# Mutating a nanobody against copper resistance protein C

Our target is copper resistance protein C from Thiothrix.

Target sequence: MKLMKILAATLLLVSSSVFAHTSLKSSVPANNAMLDKAPTELSLTFGAKVKLVGLTVVDSKGAKVALDFKAPKDMQTSFTQKLPMLKPEMYTVAWVMMGADMHKMSGKFGFMVHGPNGAMPQSHDAMPHPH

Starting nanobody, numbered sequentially along the chain: QVQLQESGGGLVQAGDSLRLSCAASGRIFSNNIMGWFRQAPGKEREFVAASGVGTFYADSVKGRFTISRNNAKNTVYLQMNSLKPEDTAVYYCVAQGESSDGSSSPGNTEFYWGQGTQVTVSS

All structures and binding effects here are computed estimates, and it would take experiments to confirm them.

## CDR3 and CDR2 against the target's strands and loops

We begin with three mutations in the nanobody's CDR3: Ser105→Asp, Thr109→Ser and Phe111→Asn. Ser105 grazes target Ser23 and Leu24, Thr109 hydrogen-bonds to target Asn31 and Lys108, and Phe111 rests on target Met90 and Gly110. The variant scores below the parent, our best design so far, and is dropped. Ser109 keeps both bonds, Asp105 skims target Ser106, and Asn111 trades target Gly110 for a hydrogen bond to Thr92. Losing the aromatic ring may be the cost.

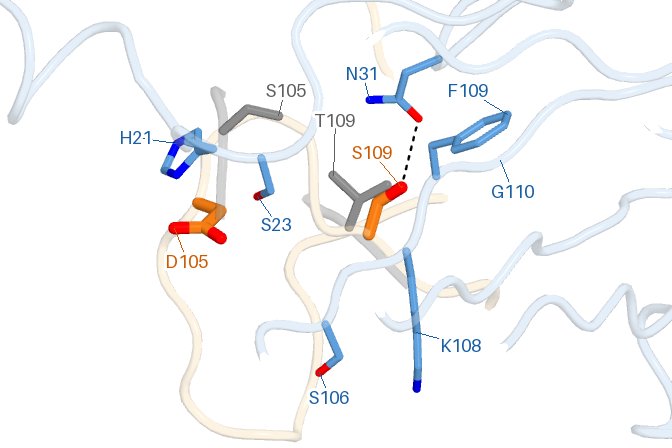
Thr109→Ser and Ser105→Asp near target Asn31, Ser106 and Lys108, with old side chains gray, new ones orange and target residues blue. Here and below, any dashes link polar atoms that lie close in one sampled model; the text follows the consensus of the predictions, so the two can differ.

Now to CDR2, with Ala50→Arg and Phe56→Tyr. Ala50 sits against target Met112, and Phe56 against target Met34 and His114. Computed binding goes down sharply. No reliable pose emerges, so we can only suspect that a long, charged arginine fits badly where a methyl group met methionine, or that tyrosine's hydroxyl is unwelcome.

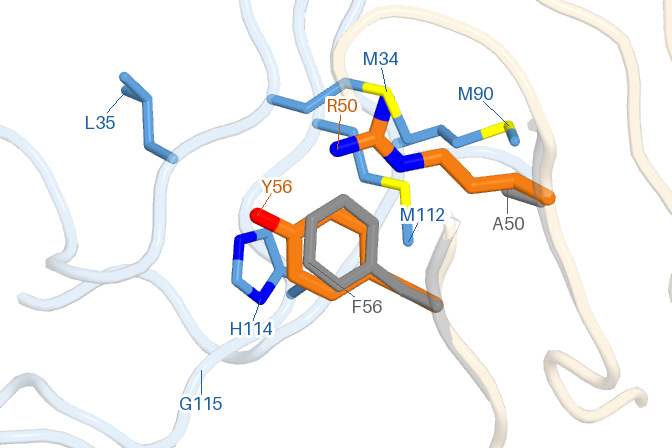
Ala50→Arg and Phe56→Tyr, laid onto the parent's pose, near target Met34, Met112 and His114.

Next come Asp101→Gly and Gly107→Arg. Asp101 brushes target Ser106 and Lys108, while the backbone of Gly107 hydrogen-bonds to target Asn31. Predicted binding is about the same, and we keep the parent. The pose shifts, Gly101 has no steady partner, and Arg107 only grazes target Asn31 and Lys108. That backbone bond seems dispensable.

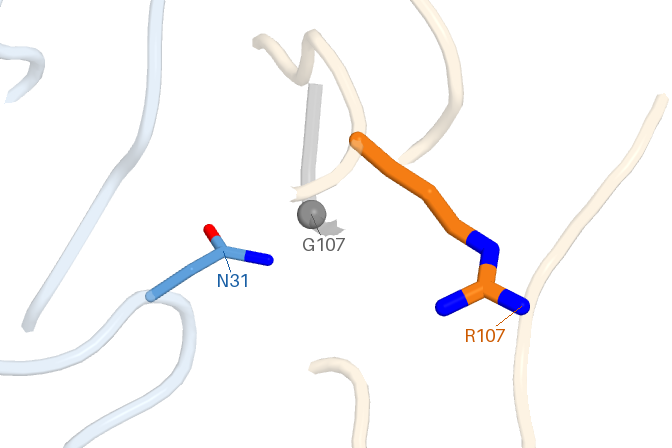
Gly107→Arg beside target Asn31.

What about Val53→Phe, Gly54→Trp and Ser104→Ile? Val53 leans on target Met34, which Gly54 just reaches, and Ser104 hydrogen-bonds to the backbone of target Ser106. The trio is predicted to destabilize the complex severely, and the nanobody cannot be placed with confidence. Two adjacent large rings may crowd the target's methionine.

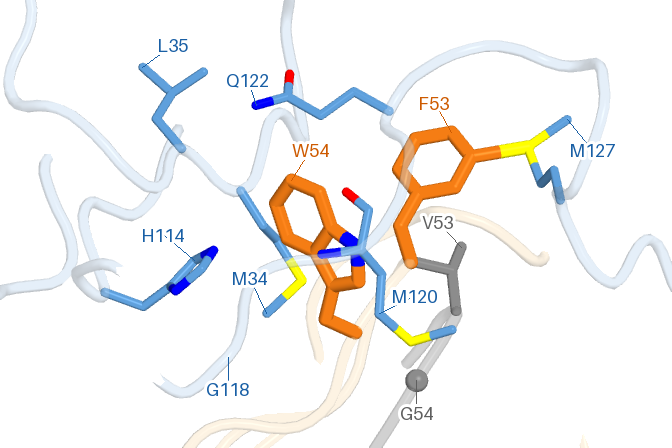
Val53→Phe and Gly54→Trp near target Met34, Leu35 and His114.

The fifth trial pairs Gly54→Pro, at the edge of target Met34, with Phe111→Met, over target Met90 and Gly110. This is a far poorer predicted binder, again without a trustworthy pose. Proline could strain CDR2, or flexible methionine could be a poor substitute for a flat ring.

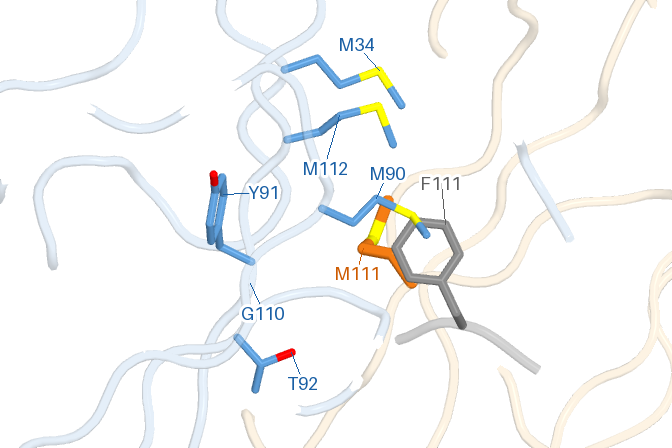
Phe111→Met near target Met90, Thr92 and Gly110.

## CDR1 and the rim of the interface

Consider Asn31→Asp and Ser103→Arg. The nanobody's Asn31 lightly touches target Asn32, and Ser103 has no lasting contact. The variant scores about level with the parent and is not kept. Asp31 makes the same light contact, Arg103 skims target Lys104 and Ser106, and nanobody Asn108 settles against target Lys108. Both new charges probably lie too far out to matter.

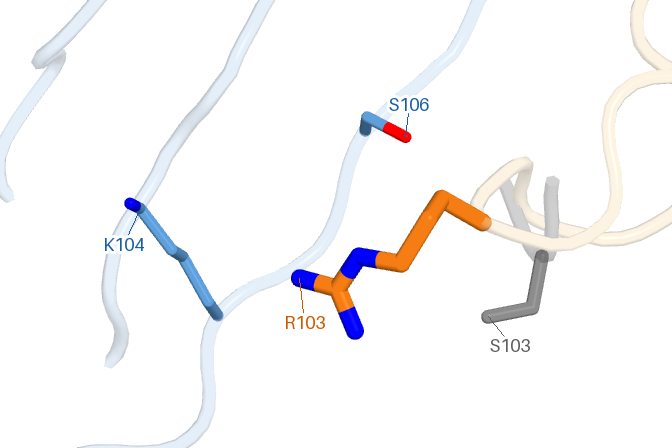
Ser103→Arg near target Lys104 and Ser106, with the parent laid onto the new pose.

Now we change all three loops, with Ile33→Glu, Phe56→Tyr and Asn108→Leu. Ile33 lies against target Asn32 and Met34, and Phe56 against target Met34 and His114. Asn108 contacts target Gly107 and hydrogen-bonds to the backbone of target Lys108. The set is predicted to impair binding greatly, leaving no dependable pose. A charge buried beside methionine is one suspect, and tyrosine at 56 is again another.

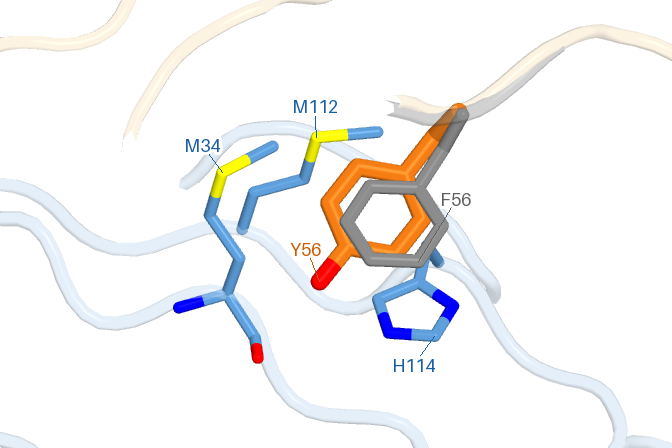
Phe56→Tyr, laid onto the parent's pose, near target Met34, Met112 and His114.

Take Asn31→Ser and Ser105→Asn, replacing residues that graze target Asn32 and target Ser23 and Leu24, respectively. Computed binding hardly moves, so the parent stays. Ser31 remains marginal, Asn105 nestles against target Ser23 and Trp95, and nanobody Arg45 gains a hydrogen bond to target Ser60. Added contacts evidently need not bring a predicted gain.

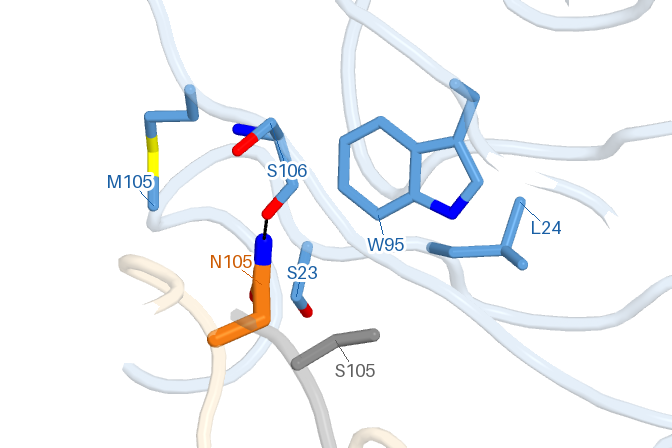
Ser105→Asn near target Ser23 and Trp95, with the parent laid onto the new pose.

## Around the target's methionines

Our next pair is Ala50→Tyr and Gly54→Lys. Ala50 meets target Met112, and Gly54 brushes target Met34. The variant is a poorer predicted binder. In a shifted pose, Tyr50 spreads over target Met34, Met112 and His114, while Lys54 makes only glancing contact with that Met34. As with arginine, bulk at position 50 may push the nanobody out of place.

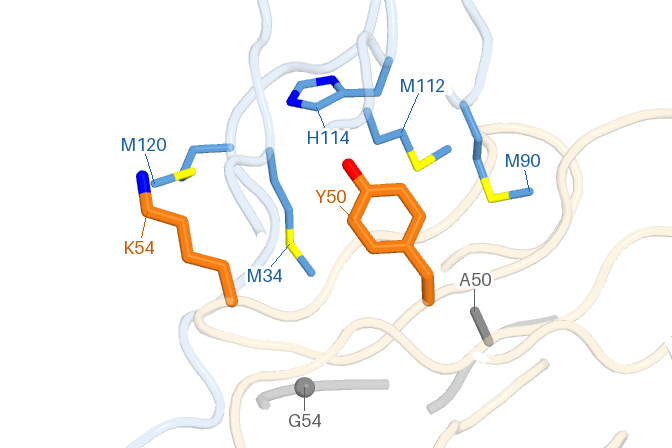
Ala50→Tyr and Gly54→Lys near target Met34, Met112 and His114.

Then we have Asp101→Gln, Ser103→Val and Phe111→Leu. Asp101 skims target Ser106 and Lys108, Ser103 has no regular partner, and Phe111 covers target Met90 and Gly110. Computed binding goes down. The pose moves, with Leu111 on target Ser60 and Met90, Val103 grazing target Met105, and Gln101 free. Nanobody Gln96 also loses its packing against target Asn32. Perhaps the ring at 111 helps set the orientation.

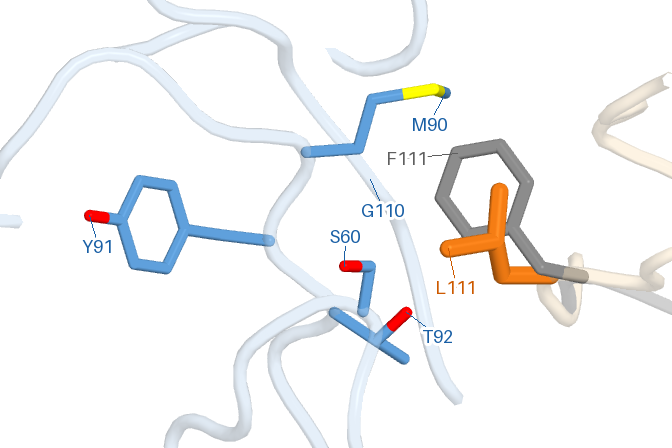
Phe111→Leu near target Ser60, Met90 and Gly110.

Now try Gly54→Arg and Ser105→Thr. Both old residues make only faint contact, Gly54 with target Met34 and Ser105 with target Ser23 and Leu24. The pair is predicted to stabilize the complex greatly, and the variant becomes the parent.

In a shifted pose, Arg54 lies along target Met34, hydrogen-bonds to its backbone and forms a salt bridge with target Asp36. Thr105 meets target Trp95 and Met105 and bonds to the backbone of target Ser106. Nanobody Phe56 adds target Leu35, Asp36 and Met112 to its contacts. Arginine's forked tip can make several bonds at once, and threonine's branching favors an extended backbone, so either or both may be responsible.

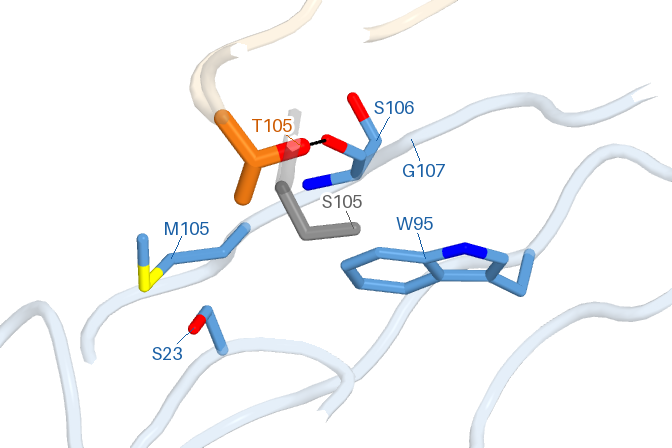
Ser105→Thr near target Trp95, Met105 and Ser106, with the earlier nanobody laid onto the new pose.

On this parent we test Phe56→His and Ser99→Glu. Phe56 spans target Met34, Leu35, Asp36, Met112 and His114, while Ser99 just reaches target Lys108. The variant scores far below the parent. His56 keeps only target His114, now with a hydrogen bond. Glu99 gains a salt bridge to target Lys108 as nanobody Asp101 loses one. With one bridge exchanged for another, the lost hydrophobic coverage is the likelier cause.

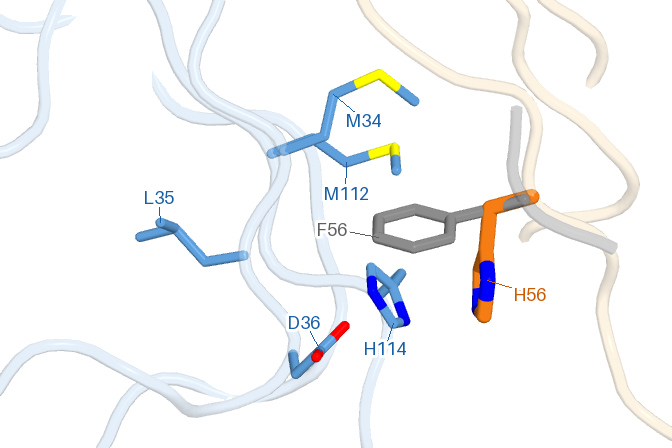
Phe56→His near target Met34, Leu35, Asp36, Met112 and His114.

## CDR3 along target Ser106 and Lys108

Here the mutations are Ser103→Asn and Pro106→Val. Ser103 now brushes target Ser106, Gly107 and Lys108, and Pro106 has no consistent contact. Computed binding goes up, and both are carried forward. Asn103 hydrogen-bonds to the backbones of target Lys104 and Ser106 and leans on target Met105. Val106 grazes target Ser23 and Leu24, and nanobody Ser104 takes over target Trp95 from Thr105. Removing proline may free the loop to follow the target's strand.

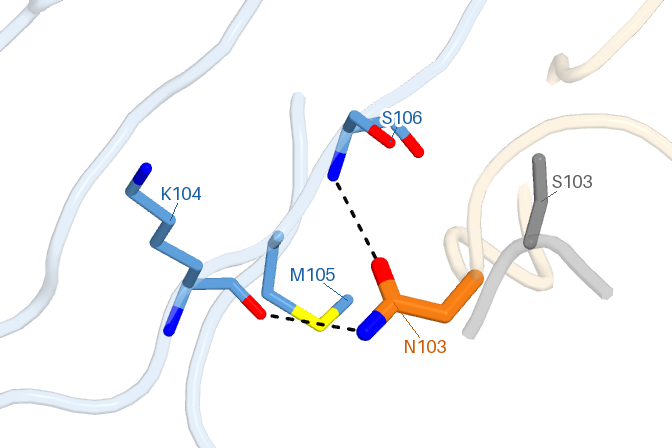
Ser103→Asn beside target Lys104, Met105 and Ser106, with the earlier nanobody laid onto the new pose.

Next, Val53→Thr accompanies the reversal Asn103→Ser. Val53 rests on target Met34, and Asn103 holds target Lys104 through Ser106. Predicted binding is essentially unchanged, so the parent stands. Thr53 only skims target Asn32 and Met34, while Ser103 keeps target Met105 and Ser106 but loses Lys104. This hints that Val106 mattered more than Asn103 in the previous trial, though Thr53 clouds the comparison.

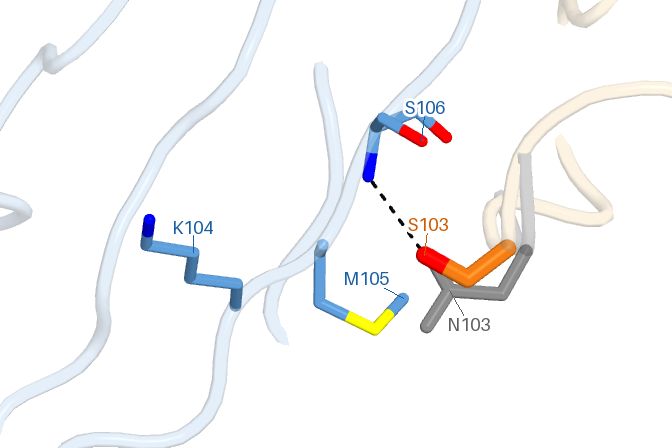
Asn103→Ser beside target Lys104, Met105 and Ser106.

## The target loop from Asn31 to Asp36

We turn to Asn32→Asp, Gln96→His and Thr109→Tyr. The nanobody's Asn32 hydrogen-bonds to the target's Asn32, Gln96 to target Asn31 and Asn32, and Thr109 to target Asn31 and Lys108. This is a better predicted binder, and it becomes the parent.

Asp32 and His96 both bond to target Asn32, as does the backbone of nanobody Ile33. His96 also meets target Gly110. Tyr109 lies against target Asn31 and keeps the backbone bond to target Lys108, although nanobody Asn103 loses contacts. A closer fit around the target's asparagines may explain the gain, but no single mutation can claim it.

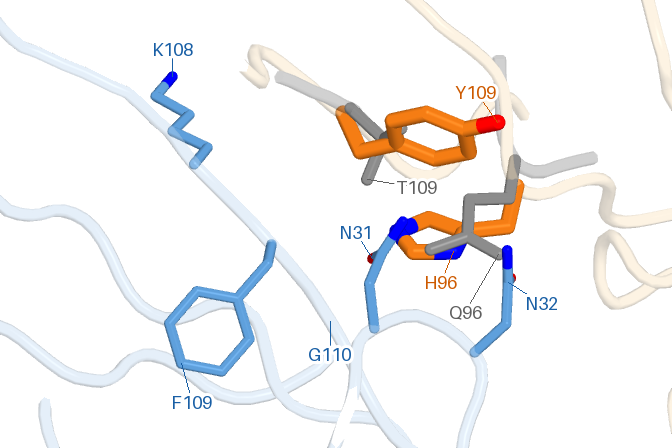
Thr109→Tyr and Gln96→His near target Asn31, Asn32, Lys108 and Gly110.

What happens with Ile33→Met, Ala58→Thr and Ser104→Arg? Ile33 engages target Asn32 and Met34, Ala58 grazes target His114, and Ser104 grazes target Met105. Together they are predicted to impair binding. Met33 reaches further, to target Phe111 and Met112, while Thr58 and Arg104 stay marginal. Packing is lost between nanobody Asp32 and target Asn32, and between nanobody Phe56 and target Asp36, so the longer side chain may disturb its neighbors.

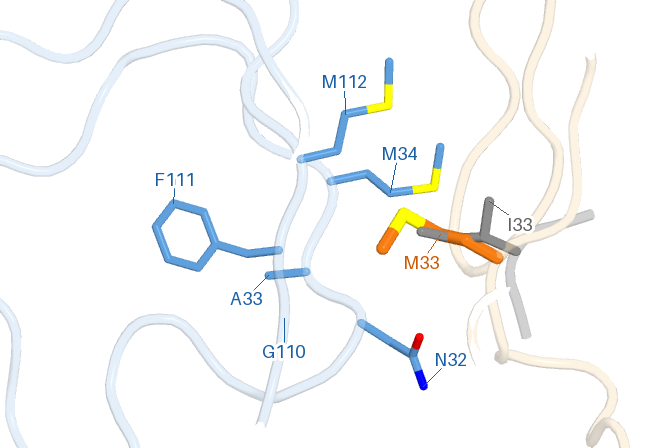
Ile33→Met near target Asn32, Met34, Phe111 and Met112.

Now take Asn31→Leu and Ser51→Met, where the old residues lightly touch target Asn32 and Met34, respectively. Computed binding goes down steeply. Neither new residue holds a target contact, and the pose shifts. Ile33 loses its bond to target Asn32, Val53 leaves target Met34, and Arg54 loses its bond to that methionine's backbone. The effect looks indirect, perhaps through reshaped loops.

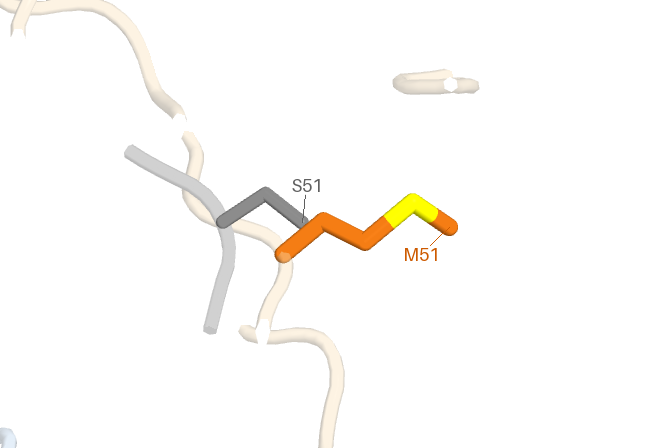
Ser51→Met, with no target residue close enough to be drawn.

Consider Phe56→Leu, Tyr109→Gly and Phe111→Leu. Phe56 covers the patch around target Met34, Tyr109 meets target Asn31 and Lys108, and Phe111 sits on target Met90. The variant scores far below the parent. The pose shifts, Leu56 misses target Leu35 and Asp36, Gly109 retains only the backbone bond, and Leu111 contacts target Ser60 and Met90. Removing three aromatic rings probably sacrifices too much packing.

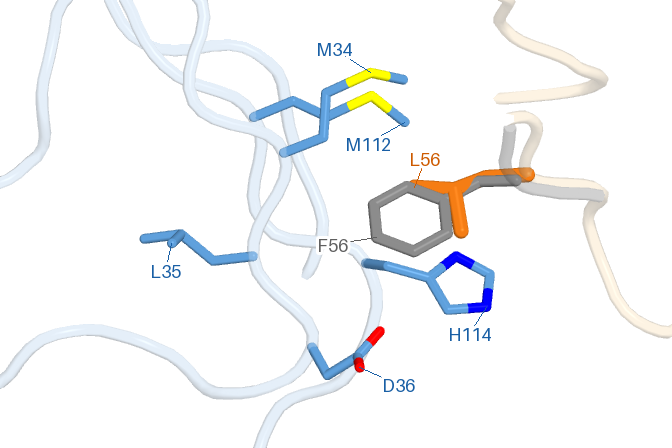
Phe56→Leu near target Met34, Leu35, Asp36, Met112 and His114.

## The interface as a whole

The best design carries Asn32→Asp, Gly54→Arg, Gln96→His, Ser103→Asn, Ser105→Thr, Pro106→Val and Thr109→Tyr. It is a far better predicted binder than the starting nanobody, with a confidently modelled interface.

Final sequence: QVQLQESGGGLVQAGDSLRLSCAASGRIFSNDIMGWFRQAPGKEREFVAASGVRTFYADSVKGRFTISRNNAKNTVYLQMNSLKPEDTAVYYCVAHGESSDGNSTVGNYEFYWGQGTQVTVSS

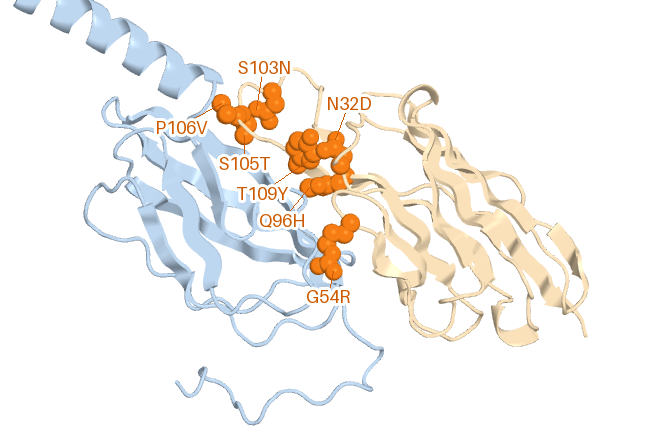
The final complex, with the target pale blue, the nanobody pale orange and side chains that differ from the start as orange spheres.

So what does this target want? Since the mutations came in groups, individual roles remain inferences. The predictions favor hydrophobic cover for the target's methionines: nanobody Ile33, Val53 and Phe56 on Met34; Phe47, Phe56 and a small Ala50 on Met112; and Phe37, Val94, Phe111 and Trp113 on Met90.

Around that core, they favor Arg54 paired with target Asp36, and Glu110 with target Lys108. They also favor polar Asp32 and His96 at target Asn32, aromatic Tyr109 at target Asn31, and branched Thr105 and Val106 in a CDR3 whose backbone bonds to target Ser106 and Lys108.

They argue against replacing Phe56 or Phe111, enlarging Ala50, or putting a charged or longer side chain at 33. They also caution against large rings at 53 and 54 together, and against bulky hydrophobic residues at 31 and 51 together, even though those two positions scarcely touch the target.